# Nanobody variants against a putative superoxide reductase

The surface that this nanobody covered on its target, a putative superoxide reductase, was a patch of strands and adjoining loops. Glutamates and lysines made much of it charged, while valines, an alanine and a proline offered nonpolar surface among them.

Target sequence: MKLSDFIKTEDFKKEKHVPVIEAPEKVKKDEKVQIVVTVGKEIPHPNTTEHHIRWIKVFFQPDGDPYVYEVGRYEFNAHGESVQGPNIGAVYTEPTVTTVVKLNRSGTIIALSYCNIHGLWESSQKITVEE

Starting nanobody: EVQLLESGGGEVQPGGSLRLSCAASGFTLNVFAMSWYRQAPGKQREWVSTIAWDGDTDYAESVKGRFTISRDNAKNTLYLQMSSLRAEDTAVYYCAKAKQGSFQDAGNEEEGRYWGQGTLVTVKP

Here is the predicted structure of the unmutated complex.
Amino acid sequence: MKLSDFIKTEDFKKEKHVPVIEAPEKVKKDEKVQIVVTVGKEIPHPNTTEHHIRWIKVFFQPDGDPYVYEVGRYEFNAHGESVQGPNIGAVYTEPTVTTVVKLNRSGTIIALSYCNIHGLWESSQKITVEE
Amino acid sequence: EVQLLESGGGEVQPGGSLRLSCAASGFTLNVFAMSWYRQAPGKQREWVSTIAWDGDTDYAESVKGRFTISRDNAKNTLYLQMSSLRAEDTAVYYCAKAKQGSFQDAGNEEEGRYWGQGTLVTVKP
Repeated sequence: MKLSDFIKTEDFKKEKHVPVIEAPEKVKKDEKVQIVVTVGKEIPHPNTTEHHIRWIKVFFQPDGDPYVYEVGRYEFNAHGESVQGPNIGAVYTEPTVTTVVKLNRSGTIIALSYCNIHGLWESSQKITVEE
Repeated sequence: EVQLLESGGGEVQPGGSLRLSCAASGFTLNVFAMSWYRQAPGKQREWVSTIAWDGDTDYAESVKGRFTISRDNAKNTLYLQMSSLRAEDTAVYYCAKAKQGSFQDAGNEEEGRYWGQGTLVTVKP
């Protein structure tokens, strides 16, 4: 039994937990590329002290490489906590990531998200790097 | 679902100004190149201007110095500020989303797969 047995994926149009990757389909080698990853883009996810998206991790798997490389880790740390009680605090961290990379090879962008109630979810998107 | 909603068209005197808006939904505006195109009666649709993901801009020669493309990422909205308008600027103006973020993928061709319905700009003779 492995962690990969419990990482879920689904059509993002059907399931709110799937991280949605937005990135260009093609870019030039070494050009700056903006990647956005969102959980709850189509169907909103709860954001309460008790139930929220805790983090998104983004990876890149270059074509022909047996390994993934971590692009970034993005923690969403405030969910309405307060000395006065839950869900009345001033700050709620939304589960959206914006990051910029340079790529020198075609490959696959992979996102992994964690809901503190519903566990681990993944998605991927190919990107072509041209000269 | 990707949607592009254009507004701001109308009639204007020669030398006048208009600002066109394109409200985008279903995607994050500044991940992709965004463009304005126009089509005059009886003519082919022609490229007007593009703004790349990083904010760099480019213009058709016929509009340089008169038109300015811009965006508001917080509102997910694209703009075209038009000034010194001429009769030859009369056309239906279309907002377009490319699949790419840079000029080379969305530049002077109809690279975008998604179009708005257009907004009519009429410059009186």

Nothing here was measured: every structure and every effect on binding was predicted by computation. Residues are numbered sequentially along each chain, not by an antibody scheme.

In the starting model, the binder's CDR1 loop lay against target Glu22, Ala23, Pro24, Gln34 and Val36. CDR2 met target Lys32, Gln34 and Val100, and CDR3 reached target Glu25, Lys28 and Glu31. Each step made one mutation in the running best, which at first was the starting nanobody.

Step 1. Asn30Phe replaced a CDR1 asparagine whose backbone formed a hydrogen bond with target Gln34. The predicted verdict on binding was unfavorable, and the mutation was dropped. The variant could not be placed reliably on the target, so its contacts were unknown. A nonpolar side chain may have been a poor fit beside the glutamine, or may have changed the loop shape that presented the backbone to it.

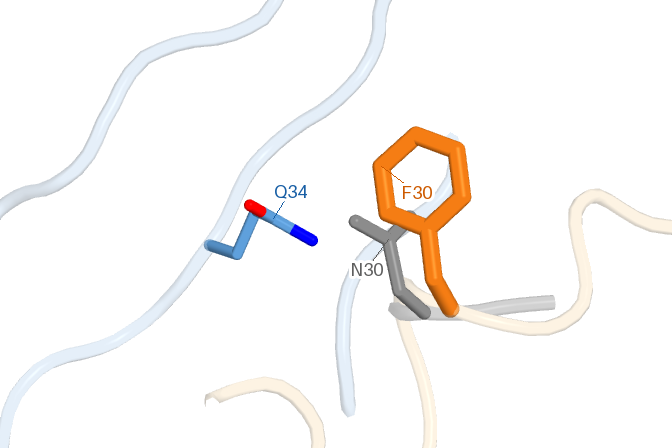
Asn30Phe is shown beside target Gln34, with the old side chain in gray, the new one in orange and the target in blue. Dashes in these pictures mark polar contacts in a single prediction; the text goes by what most predictions agree on, which may be fewer bonds.

Step 2. Ser102Ile changed a CDR3 serine that was hydrogen-bonded to target Glu31. Following this mutation, the target was expected to be bound less well than by the running best. No dependable binding geometry emerged. Isoleucine has no hydroxyl to offer a carboxylate, so the likely cost was a lost hydrogen bond together with greasy bulk next to a charge.

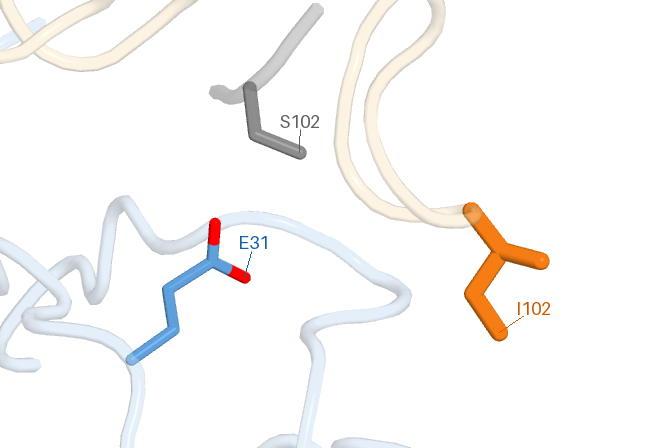
Ser102Ile is shown near target Glu31, with the variant laid onto the earlier design's pose.

Step 3. Thr28Tyr altered a CDR1 threonine that hydrogen-bonded to target Glu22 through both backbone and side chain. As I read the prediction, this was a loss for binding. The position of the nanobody became uncertain. Tyrosine also has a hydroxyl, but carries it at the far end of a large ring, probably too far out to reproduce threonine's close hold on the glutamate.

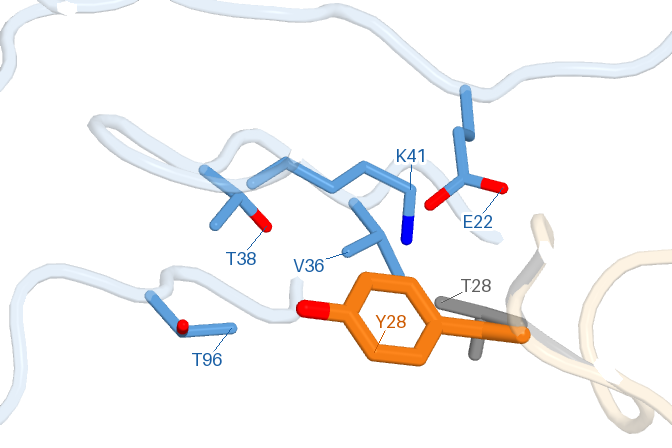
Thr28Tyr is overlaid on the earlier pose among target Glu22, Val36, Thr38, Lys41 and Thr96.

Step 4. Gly101Val added a branched side chain at a CDR3 position that had only grazed target Pro24. When valine went into the binder, predicted affinity fell. The model gave no trustworthy arrangement of the complex. Valine may have been too bulky for the space, or its branching may have restricted the backbone of the loop.

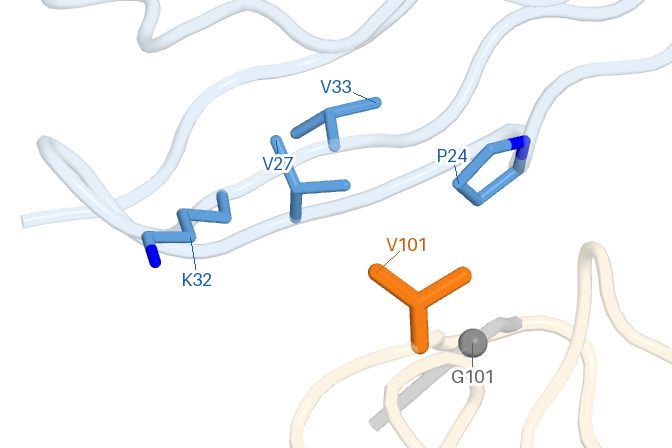
Gly101Val is shown with target Pro24, Val27, Lys32 and Val33.

Step 5. Val31Asn exchanged a CDR1 valine that rested against target Glu22, Ala23 and Val36. The computed verdict on binding went against it, and the variant had no well-defined place on the target. The two side chains are similar in size, which pointed to polarity as the cause. An amide gives up favorable contacts with water when buried, and alanine and valine side chains offer nothing to replace them.

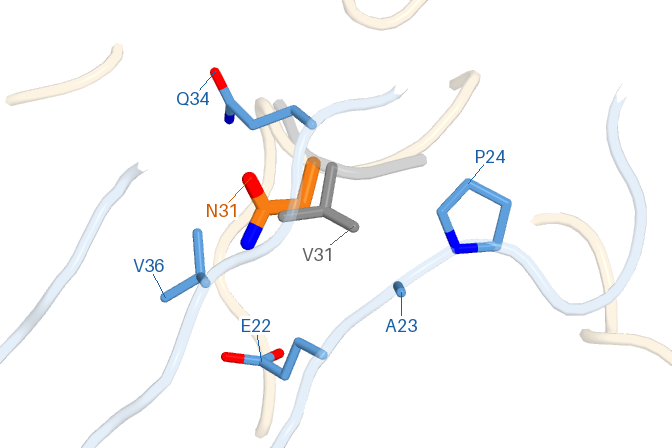
Val31Asn is overlaid on the earlier pose beside target Glu22, Ala23, Pro24, Gln34 and Val36.

Step 6. Thr28Lys put a positive charge in place of the CDR1 threonine bonded to target Glu22. After this change, the target was predicted to be bound more weakly than by the running best, still the starting nanobody. No reliable pose was found. Lysine could in principle pair with the glutamate, but target Lys41 was also nearby. Taken with the tyrosine result, this suggested that the site preferred a short hydrogen-bonding side chain.

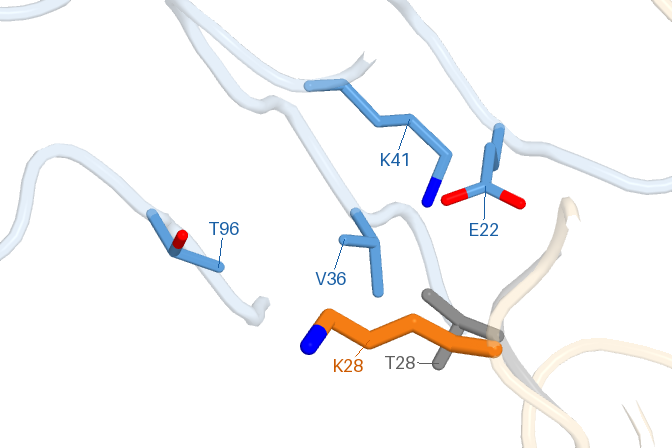
Thr28Lys is overlaid on the earlier pose with target Glu22, Val36, Lys41 and Thr96.

Step 7. Phe103Val shrank a CDR3 residue that had no lasting contact with the target. I read the computed result as a gain for binding, and the variant became the running best. Valine made no lasting contact either, so the contacts did not explain the improvement. An effect on the conformation of CDR3 was one possibility.

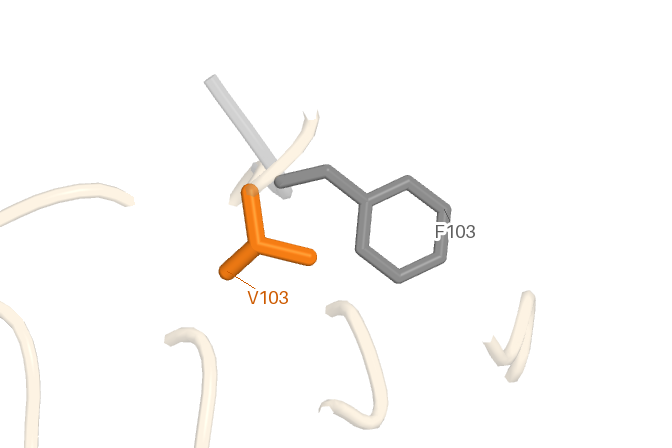
Phe103Val is shown with no target residue close enough to draw.

Step 8. Gln100Arg replaced a CDR3 glutamine that lightly brushed target Pro24 and Lys26. With arginine in the binder, modelled affinity rose, and the mutation was carried forward alongside Phe103Val. The arginine lay against target Lys26 and formed a salt bridge with target Glu130. Its length probably let it pack along the lysine while delivering its charged end to the glutamate.

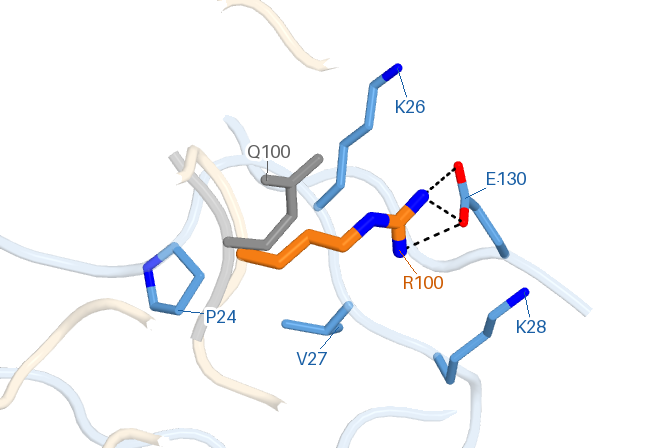
Gln100Arg is shown with target Pro24, Lys26, Val27, Lys28 and Glu130.

Step 9. Asn30Val changed the CDR1 residue whose backbone bonded to target Gln34. For this mutation, the predicted verdict on binding was unfavorable, and asparagine stayed. Valine hardly reached Gln34 and the backbone hydrogen bond was gone, although binder Thr28 gained a hydrogen bond to target Lys41. Since phenylalanine had also fared poorly, asparagine may have supported a local backbone shape that neither nonpolar residue maintained.

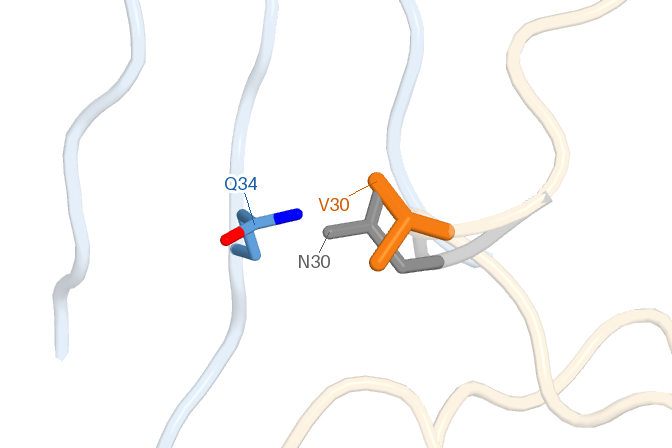
Asn30Val is shown beside target Gln34.

Step 10. Gly112Ile enlarged a CDR3 residue that made no consistent contact with the target. Following the mutation, the target was expected to be bound better than by the running best, so Ile112 was kept with Arg100 and Val103. Isoleucine itself had no consistent contact. Elsewhere, binder Lys99 now leaned on target Lys26, and binder Trp53 lost its hydrogen bond to the backbone of target Lys32. The benefit was presumably indirect, perhaps from stiffening or repositioning the loop.

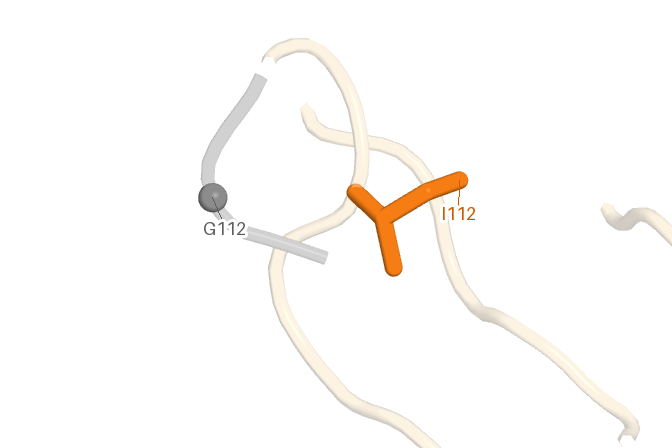
Gly112Ile is shown with the old binder laid onto the new pose and no target residue near enough to draw.

Step 11. Trp53Asp replaced the CDR2 tryptophan that lay across target Lys32, Gln34 and Val100. As I read it, the prediction was a large loss for binding. The variant no longer settled into a credible pose. A broad indole ring can cover a valine and the hydrocarbon portions of lysine and glutamine, whereas a small, charged aspartate probably left that surface bare.

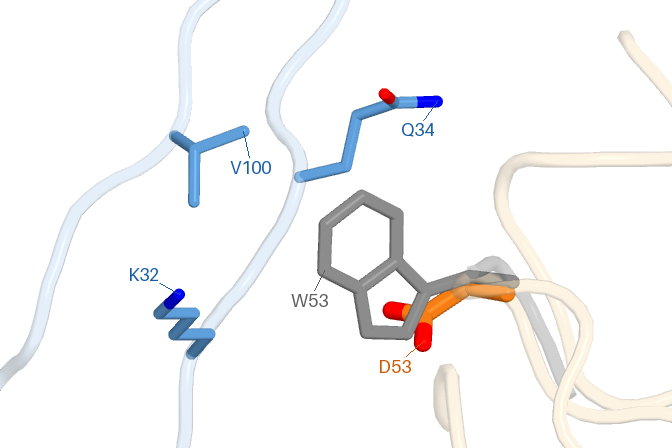
Trp53Asp is overlaid on the earlier pose against target Lys32, Gln34 and Val100.

Step 12. Gln104Asp introduced a negative charge at a CDR3 position that rested against target Lys28 in the running best. When aspartate went in, predicted affinity roughly held, and glutamine was retained. Aspartate kept the packing and added a salt bridge to Lys28, and binder Trp53 regained its hydrogen bond to the target Lys32 backbone. However, the new charge also sat close to target Glu31, so attraction and repulsion may have cancelled.

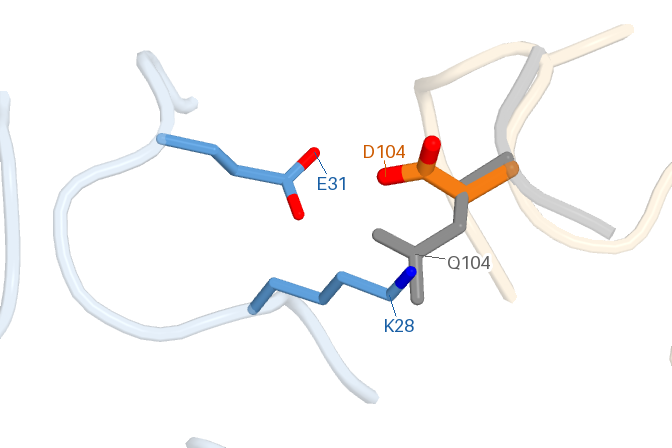
Gln104Asp is shown with target Lys28 and Glu31.

Step 13. Phe27Arg changed a CDR1 phenylalanine that made only glancing contact with target Glu22 and Lys41. The modelled verdict on binding was unfavorable, and the running best stood. Arginine skimmed target Ile21, Glu22 and Lys41 without forming a salt bridge. These faint contacts did not account for the loss; the ring may instead have helped support CDR1 from within the nanobody.

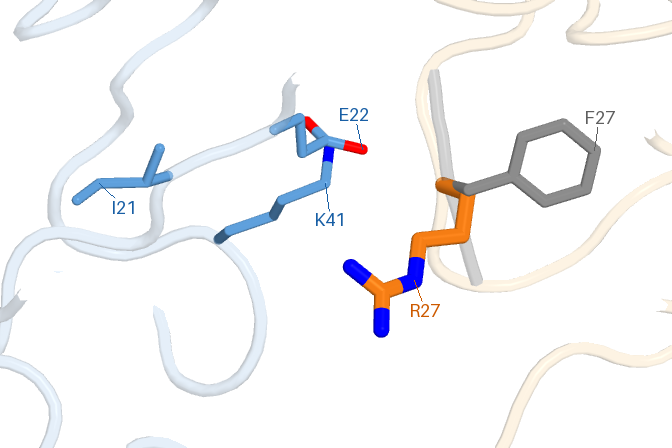
Phe27Arg is shown near target Ile21, Glu22 and Lys41.

Step 14. Arg100Ser shortened the CDR3 arginine that bridged to target Glu130 and lay against target Lys26 despite their like charges. With serine there, the target was predicted to be bound less well than by the running best. Serine only grazed target Pro24 and Lys26, while the bond from binder Trp53 to the target Lys32 backbone returned. Losing the packing and the salt bridge apparently outweighed any relief from repulsion.

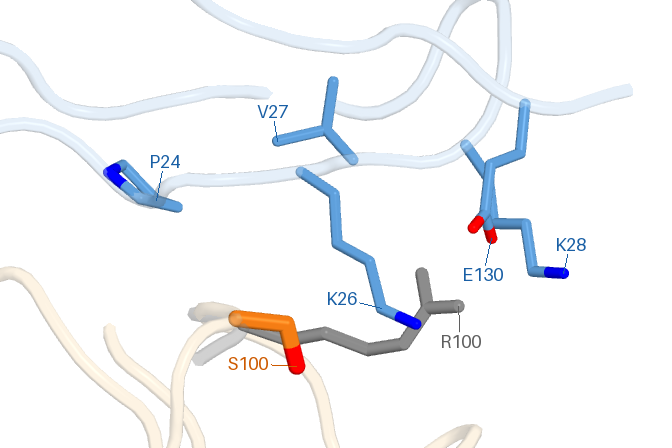
Arg100Ser is shown with target Pro24, Lys26, Val27, Lys28 and Glu130.

Step 15. Gly101Ala added a methyl group to the CDR3 glycine that just reached target Pro24. I took the prediction as a non-event for binding, and glycine stayed. Alanine nestled against the proline without a clear benefit. Set beside the valine result, this suggested room for a methyl group but little more, although valine had been tried in the starting nanobody.

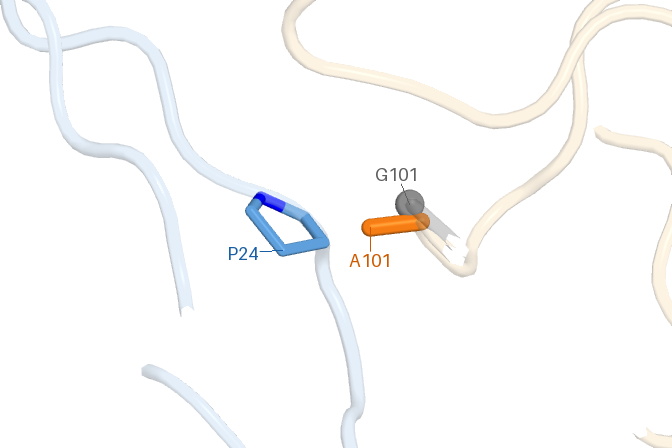
Gly101Ala is shown beside target Pro24.

Step 16. Arg100Lys kept the positive charge at the CDR3 position that contacted target Lys26 and Glu130. When lysine was put into the binder, computed affinity fell, and arginine remained. Lysine preserved both the packing and the salt bridge. However, binder Lys99 no longer rested on target Lys26, and binder Asp105 came close to the like charge of target Glu130. Charge alone therefore seemed insufficient, and arginine's longer reach and flat guanidinium group may have positioned the loop better.

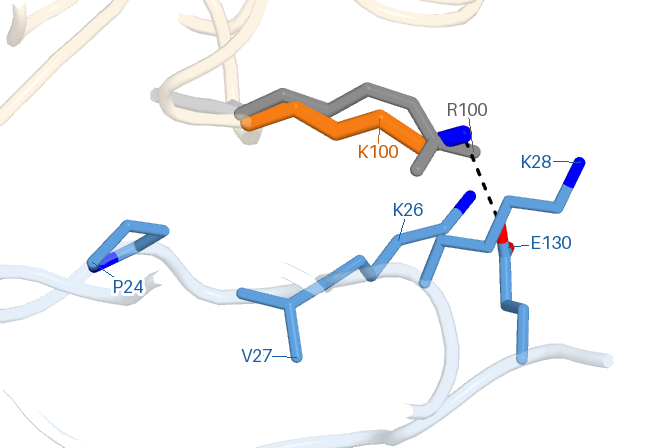
Arg100Lys is shown among target Pro24, Lys26, Val27, Lys28 and Glu130.

Step 17. Arg100Phe put an uncharged ring in place of the same arginine, which lay along target Lys26 and paired with target Glu130. The predicted verdict on binding was unfavorable, and the mutation was not kept. Phenylalanine scarcely met target Pro24 and Lys26. Elsewhere, binder Trp53 bonded again to the target Lys32 backbone, binder Lys99 gained a backbone-to-backbone hydrogen bond with target Lys26, and binder Asp105 formed a salt bridge with target Lys28. These additions apparently could not replace arginine's combination of reach, shape and charge.

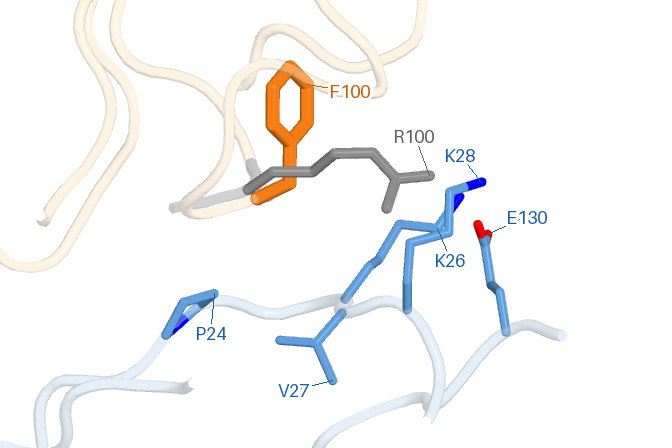
Arg100Phe is shown near target Pro24, Lys26, Val27, Lys28 and Glu130.

The best design overall was the one from step 10, carrying Gln100Arg, Phe103Val and Gly112Ile, all in CDR3. Its predicted binding was far better than that of the starting nanobody, and its interface was modelled with confidence.

Final nanobody: EVQLLESGGGEVQPGGSLRLSCAASGFTLNVFAMSWYRQAPGKQREWVSTIAWDGDTDYAESVKGRFTISRDNAKNTLYLQMSSLRAEDTAVYYCAKAKRGSVQDAGNEEEIRYWGQGTLVTVKP

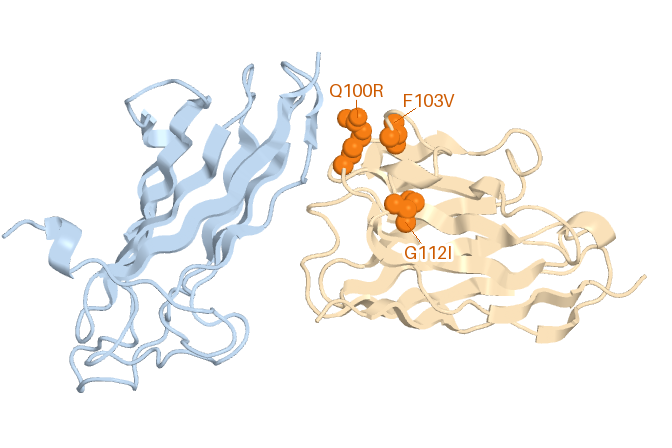
The whole final complex is shown with the target in pale blue, the binder in pale orange and the side chains that differ from the start as orange spheres.

What did this target want from a binder? In CDR1 and CDR2, the predictions favored a short hydrogen-bonding threonine at 28 for target Glu22, asparagine at 30 with its backbone bonded to target Gln34, and a small nonpolar valine at 31 against target Ala23 and Val36. They also favored the broad tryptophan at 53 over target Lys32, Gln34 and Val100. Its packing seemed to matter more than its hydrogen bond, which the best design lacked.

In CDR3, the predictions favored arginine at 100 for target Lys26 and Glu130, glycine or alanine at 101, and serine at 102 for target Glu31. Glutamine and aspartate served about equally at 104, beside target Lys28. Valine at 103 and isoleucine at 112 were preferred despite having no steady contact. The final interface also included binder Phe32 on target Ala23 and Pro24, binder Lys99 along target Glu25 and Lys26, and salt bridges from binder Glu111 to target Lys26 and from binder Arg113 to target Glu25, although no mutation tested these positions.

The changes to avoid, by these predictions, were long or bulky side chains at binder position 28, nonpolar ones at 30 or 102, a polar one at 31, branching at 101, and charged replacements for the rings at 27 and especially 53. On a surface with acids and bases so close together, a new charge was favored only where its reach and its neighbors also suited it, and even lysine did not stand in for arginine at 100.